# Tuning a nanobody against a GspG domain

The target is an Acidobacteriota protein containing a type II secretion system protein GspG C-terminal domain.

Target sequence: MKATGTAGARAELESIAMALESFRRERGFYIEAKTEAALIDNLNPRYLSRVVRIDPWHRPYEYEGTLTSFVLRSDGPDEKPNTADDVTISR

Starting nanobody, numbered sequentially: QVQLQESGGGLVQPGGSLRLSCAASGSTVSGNEVGWYRQAPGKQREPVAISLSETTTRYAEPVKGRFTISRDNAQNKVYLQMNSLKPEDTAVYYCWLYNTATRKRSWGQGTQVTVSS

Co-folded model of the target and the binder:
Amino acid sequence: MKATGTAGARAELESIAMALESFRRERGFYIEAKTEAALIDNLNPRYLSRVVRIDPWHRPYEYEGTLTSFVLRSDGPDEKPNTADDVTISR
Amino acid sequence: QVQLQESGGGLVQPGGSLRLSCAASGSTVSGNEVGWYRQAPGKQREPVAISLSETTTRYAEPVKGRFTISRDNAQNKVYLQMNSLKPEDTAVYYCWLYNTATRKRSWGQGTQVTVSS
């Protein structure tokens, strides 16, 4: 049975976050990129084998990273960033 | 065996400058990733400046605009120019090399930088 929207988005973002941690463990820093697409190009295929580029609401997942931190986000059902229904992972 | 030897550390007043140097042997700087990390007492080692290639560099937010990493491929060296130094920059600074073909990373022994207020 397929995960529902928010749970599915979180599972996908957690998969990307795990790939980022694998990258950081090997390379020592987080990827600096302004988009999820650029992030995925750095992670696939070595750190992330399957790629889903859109969230359950048909928007790209969002990424912003520095050498020491990152934020991964889906805007959620209302499709507006920085609202209560965002799905966010940060480190 | 890859060996990295740092130099240029020392004691400096706030607002001052230092230039760190890292001499590499056993691997080339050209074609590989190189960088500088630092570790303050009681803290985890953190990235400061990474040169991913001749044209691509990344800096930790606290040092952007103040520090500059550079390469000298002919002499097989990496530099870190540190300007406008602050007491929070006090740390042991480590040279780092990541060989992209072998996926092996190497560290220098570290050089102490102390910025006293």
């Amino acid at each position: 049975m397929k995960a529902t929207g928010t749970a599915g988005a979180r599972a996908e973002l957690e998969s990307i976050a795990m790939a980022l941690e694998s990258f950081r463990r090997e390379r020592g820093f987080y990827i600096e990129a302004k988009t999820e697409a650029a992030l995925i190009d750095n992670l696939n295929p070595r750190y992330l084998s399957r790629v889903v580029r859109i969230d359950p609401w048909h928007r790209p997942y969002e990424y912003e990273g520095t050498l020491t931190s990152f934020v991964l986000r889906s805007d959620g059902p209302d499709e507006k960033p920085n609202t209560a229904d965002d799905v966010t992972i940060s480190r | 065996q890859v060996q990295l030897q740092e130099s240029g550390g020392g004691l400096v007043q706030p607002g001052g400058s230092l230039r760190l140097s890292c001499a590499a042997s056993g691997s080339t700087v050209s074609g590989n990733e190189v960088g500088w990390y630092r570790q303050a007492p009681g803290k985890q080692r953190e990235p400061v400046a990474i040169s991913l290639s001749e044209t691509t560099t990344r800096y930790a937010e606290p040092v952007k605009g103040r520090f500059t990493i550079s390469r000298d491929n002919a002499q097989n060296k990496v530099y870190l120019q540190m300007n406008s130094l602050k007491p929070e920059d006090t740390a042991v600074y480590y040279c780092w090399l990541y060989n992209t073909a072998t996926r092996k990373r190497s560290w220098g022994q570290g050089t102490q930088v102390t910025v006293s207020s």

All structures and effects on binding here are a model's predictions, not measurements.

## 1. Positions 58 and 100

The first mutant changes R to G at position 58 in CDR2 and T to Q at position 100 in CDR3. R58 rests against target E32 and L67, while T100 has no consistent partner.

Predicted binding improves over the starting design, making this mutant the current lead. G58 only grazes the target, and Q100's backbone hydrogen-bonds to target R46. Binder L52 gains target F23 and I31, and Y59's backbone bonds to target E32, though framework Y37 and P47 lose contacts. Removing the long arginine may let CDR2 settle closer, but neither replacement is tested alone.

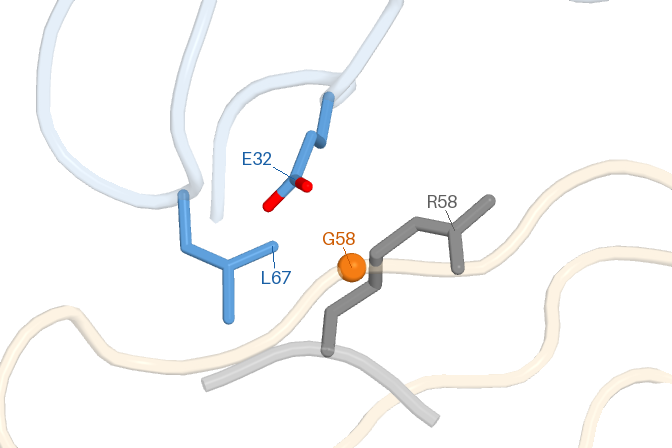
R to G at position 58, with the old side chain gray, the new residue orange, and target E32 and L67 blue. In every panel, a dashed line is a polar contact in that particular model; the text follows the consensus of the predictions, so the two can differ.

## 2. Positions 50 and 56

This mutant changes I to Q at position 50 and T to Q at position 56, both in CDR2. I50 packs against target F29 and L67, and T56 hydrogen-bonds to target N42.

The pair is predicted to render the binder far less potent than the current lead. No reliable complex emerges. A polar amide probably suits the hydrophobic patch poorly, although both replacements could contribute.

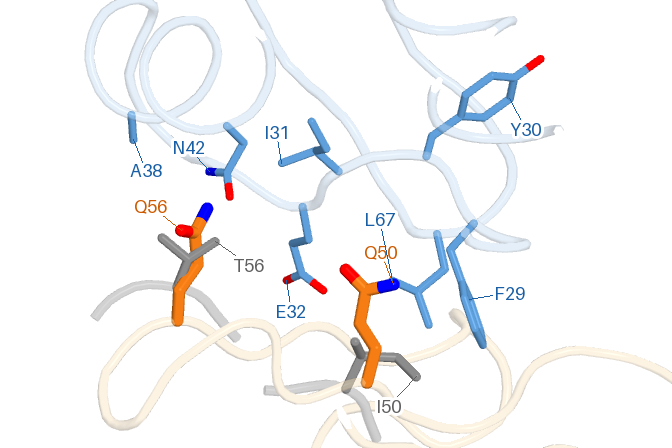
Glutamines at positions 50 and 56, with target F29, N42 and L67.

## 3. Position 103

Here R changes to D at position 103 in CDR3. R103 lies against target R46 despite their shared positive charge.

The mutant is expected to bind less avidly than the current lead. D103 forms a salt bridge with target R46, but hydrogen bonds from binder Y98 to target E26 and from Q100 to target R46 disappear. The new charge pair apparently fails to repay the disturbance to its neighbors.

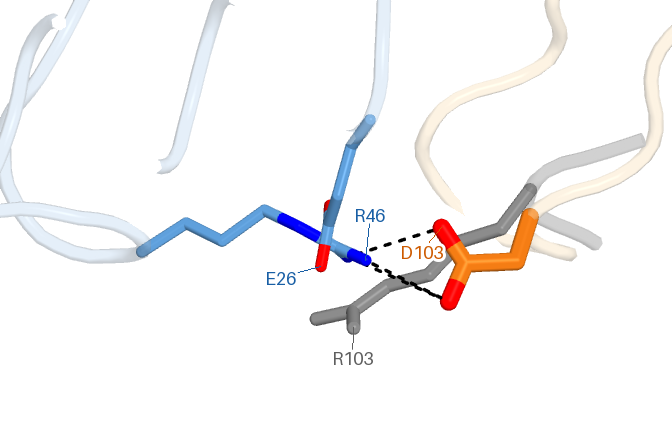
R to D at position 103, with target E26 and R46.

## 4. Positions 52 and 57

The replacements, both in CDR2, are L to I at position 52 and T to S at position 57. L52 nestles among target F23, F29 and I31, while T57 just brushes target E32.

Computed binding deteriorates sharply versus the current lead, and the model cannot place the binder with confidence. Isoleucine branches nearer the backbone than leucine and may fit this patch badly, but the serine's part is unknown.

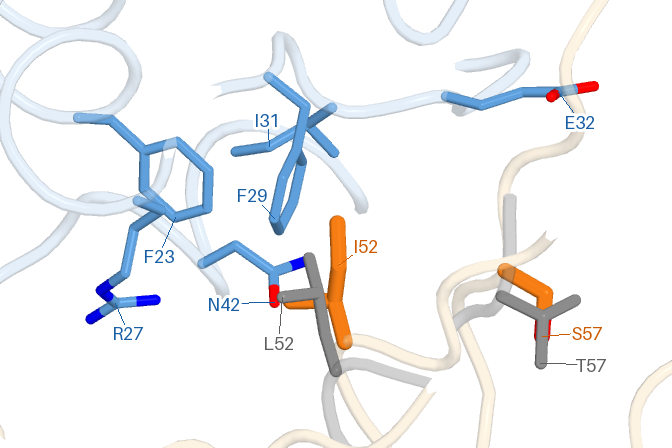
L to I at position 52 and T to S at position 57, with target F23, F29, I31 and E32.

## 5. Positions 33 and 52

This mutant changes E to Y at position 33 in CDR1 and L to F at position 52. E33 forms a salt bridge with target R27, and L52 meets the target's hydrophobic patch.

These replacements are expected to leave the binder much less potent than the current lead. Its placement becomes uncertain. Lost charge pairing and crowding by two rings are both plausible causes.

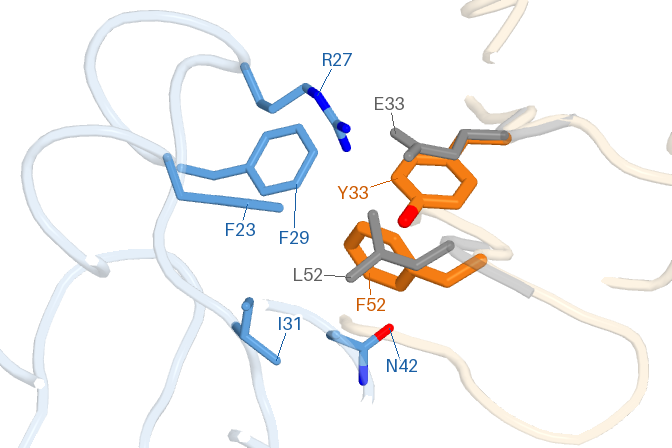
Tyrosine 33 and phenylalanine 52, laid onto the earlier design's pose, with target F23, R27, F29 and I31.

## 6. Position 33

Now E to Y at position 33 is tested alone, replacing the salt-bridge partner of target R27.

The model suggests far weaker binding than the current lead's, with no convincing pose. This replacement is enough to cause a large loss, probably because a bulky, neutral ring cannot balance the arginine's charge.

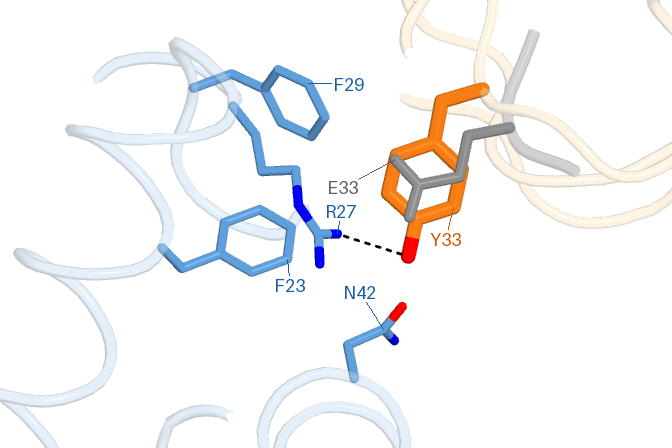
E to Y at position 33, with target F23, R27 and F29.

## 7. Position 98

The replacement is Y to D at position 98 in CDR3. Y98 hydrogen-bonds to target E26 and R46 and lies against target R27.

Predicted binding falls steeply from the current lead, leaving no dependable binding arrangement. Aspartate likely gives up the ring's packing while bringing a negative charge near target E26.

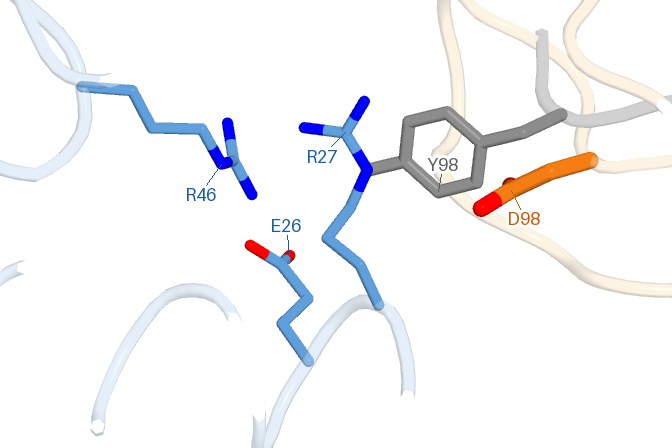
Y to D at position 98, with target E26, R27 and R46.

## 8. Positions 52 and 105

This mutant combines L to F at position 52 with R to Q at position 105 in CDR3. L52 contacts target F23, F29 and I31, and R105 hydrogen-bonds to the backbone of target R27.

The combination is modelled as far less potent than the current lead, and no trustworthy complex forms. Phenylalanine may be too large for the leucine's place, though the glutamine could also matter.

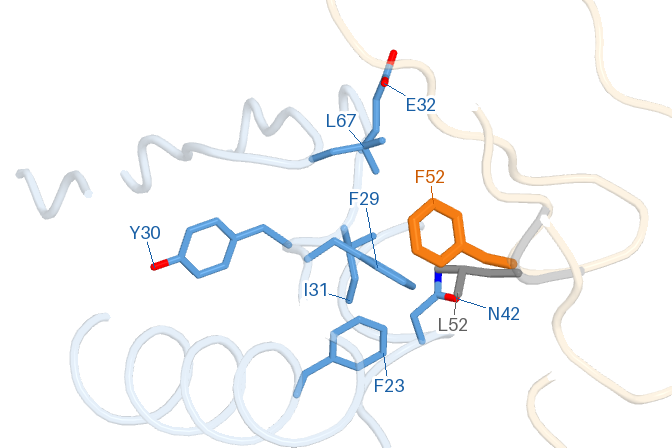
L to F at position 52, with target F23, F29 and I31.

## 9. Position 105

Here R changes to N at position 105, replacing the side chain that reaches the backbone of target R27.

The mutant is predicted to bind more avidly and becomes the current lead. N105 bonds to the backbone of target E26 instead. Binder E33 adds packing against target R27, and P47 regains target F29 and L67. A shorter side chain may allow snugger seating.

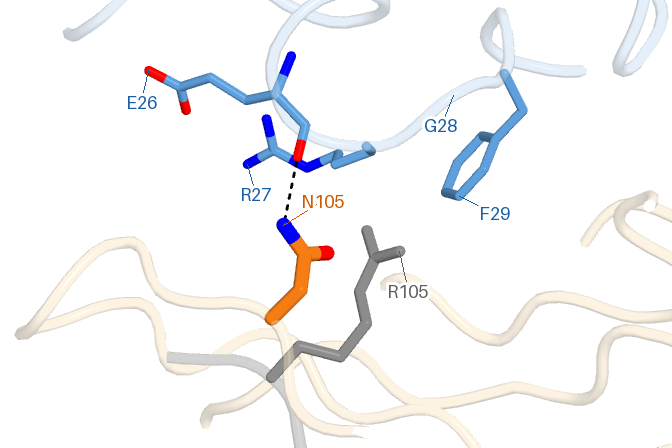
R to N at position 105, with target E26, R27, G28 and F29.

## 10. Positions 58 and 98

The replacements are G to Y at position 58 and Y to H at position 98. G58 scarcely meets target E32 and L67, while Y98 engages target E26, R27 and R46.

Modelled binding deteriorates greatly versus the current lead. Y58 packs against target F29, I31, E32 and L67, but binder I50 loses target L67, and L52 loses target F23 and I31. H98 packs against and bonds to target R27 alone. Bulk at 58 may wedge CDR2 away, although the histidine could share responsibility.

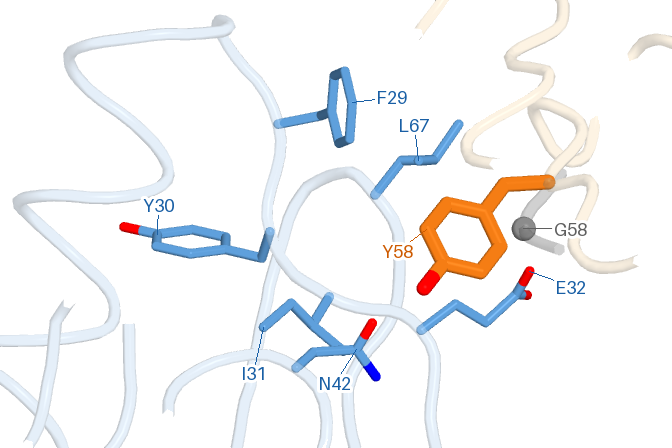
G to Y at position 58, with target F29, I31, E32 and L67.

## 11. Positions 56 and 105

This mutant changes T to Q at position 56 and N to V at position 105. T56 now only skims target E32 and N42, and N105 bonds to the backbone of target E26.

The pair is expected to leave the binder about as potent as the current lead, which stays. Q56 hydrogen-bonds to target N42, V105 hardly reaches target E26, and binder E33 loses its packing on target R27. Gains and losses may cancel. Tolerance of Q56 here points toward position 50 as the trouble in mutant 2.

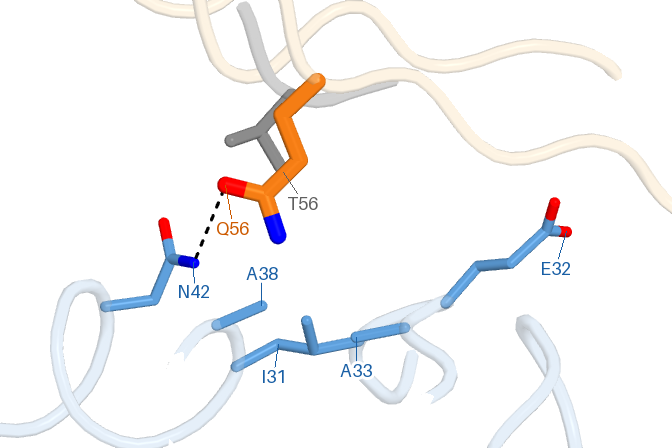
T to Q at position 56, with target E32 and N42.

## 12. Positions 98 and 100

The replacements are Y to F at position 98 and Q to S at position 100. Y98 bonds to target E26 and R46 and packs against target R27, while Q100's backbone bonds to target R46.

By prediction, this mutant binds about as avidly as the current lead, which is retained. F98 packs against target E26 and R27, and S100 keeps the backbone bond. The ring at 98 seems to matter more than its hydroxyl.

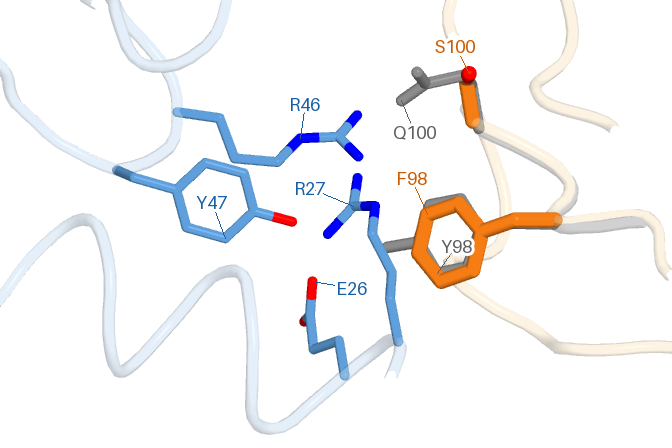
Y to F at position 98 and Q to S at position 100, with target E26, R27 and R46.

## 13. Positions 52 and 103

This mutant changes L to M at position 52 and R to N at position 103. L52 occupies the target's hydrophobic patch. R103 leans on target R46 and, in this lead, forms a salt bridge with target E26.

Computed binding drops far below the current lead's. M52 keeps the patch and adds target N42. N103 still touches target R46 but loses the salt bridge, and binder Y98 and Q100 lose their bonds to target R46. The resemblance to mutant 3 suggests R103 supports CDR3's contacts, though methionine may contribute to the loss.

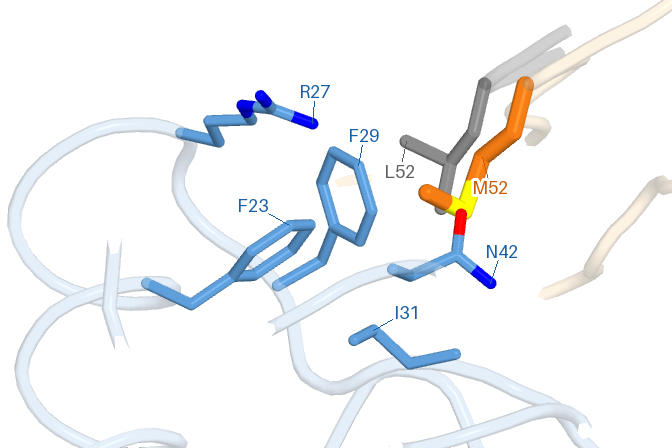
L to M at position 52, with target F23, F29, I31 and N42.

## 14. Positions 33 and 105

Here E to Y at position 33 accompanies N to Q at position 105. E33 packs against and pairs with target R27, and N105 bonds to the backbone of target E26.

The model expects a far less potent binder than the current lead and finds no credible pose. The tyrosine probably suffices to explain this, as in mutant 6, leaving the glutamine's effect unknown.

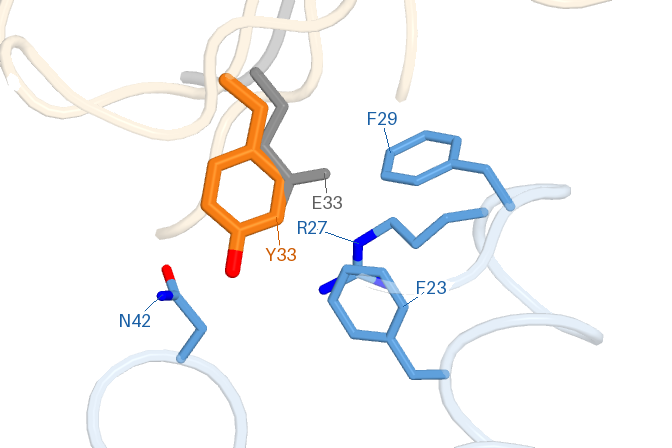
E to Y at position 33, with target F23, R27 and F29.

## 15. Positions 59 and 105

The replacements are Y to F at position 59 in CDR2 and N to Y at position 105. Y59's backbone bonds to target E32, and N105 bonds to the backbone of target E26.

The mutant is predicted to bind much less avidly than the current lead. F59 keeps its bond, and Y105 packs against target R27 and bonds to its backbone. However, binder E33 loses packing and Y37 a hydrogen bond at that arginine, while P47 loses target F29. The ring at 105 may displace them, but its effect is not isolated.

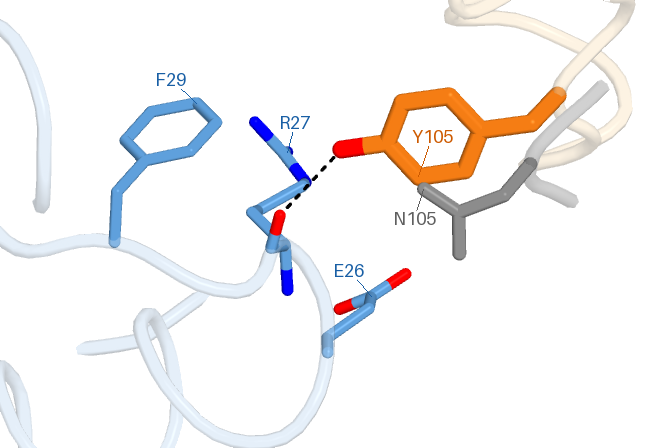
N to Y at position 105, with target E26, R27 and F29.

## 16. Position 59

This mutant changes Y to E at position 59, whose backbone bonds to target E32.

Predicted binding deteriorates versus the current lead. The bond survives, while binder E33 loses packing against target R27. Repulsion from target E32 is possible, but the contacts offer no clear explanation.

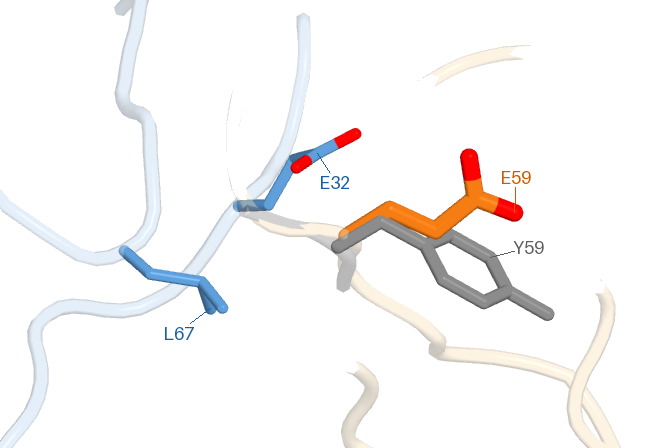
Y to E at position 59, with target E32 and L67.

## What the target wants

The best design is mutant 9, carrying G58, Q100 and N105. It is predicted to bind far better than the start, with moderate confidence in its interface.

Final sequence: QVQLQESGGGLVQPGGSLRLSCAASGSTVSGNEVGWYRQAPGKQREPVAISLSETTTGYAEPVKGRFTISRDNAQNKVYLQMNSLKPEDTAVYYCWLYNQATRKNSWGQGTQVTVSS

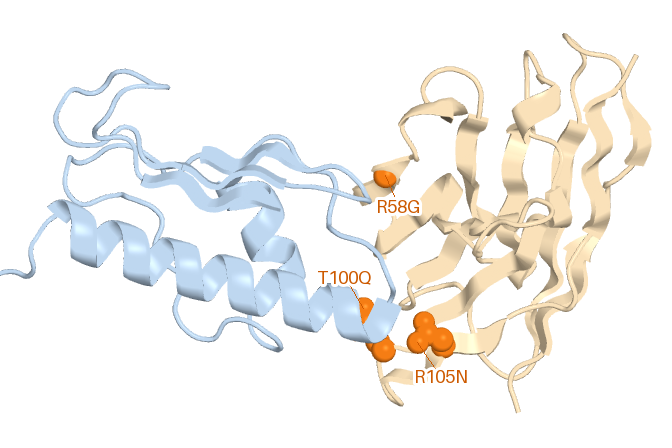
The final complex, with the target pale blue, the binder pale orange and side chains that differ from the start as orange spheres.

The predictions favor a hydrophobic surface of binder P47, I50, L52 and W96 over target F23, F29, I31 and L67. Every mutant altering 50 or 52 fares badly, although each carries a second replacement.

Around target E26, R27 and R46, they favor acidic E33, tyrosine or phenylalanine at 98, and R103, despite its like-charged neighbor. Binder K64 pairs with target E32, while 59 and 100 bond through their backbones. Small residues at 58 and 105 appear to help the binder settle.

The predictions argue against tyrosine at 33, acids at 59, 98 or 103, and probably large rings at 58 or 105, where new contacts come with the loss of established ones.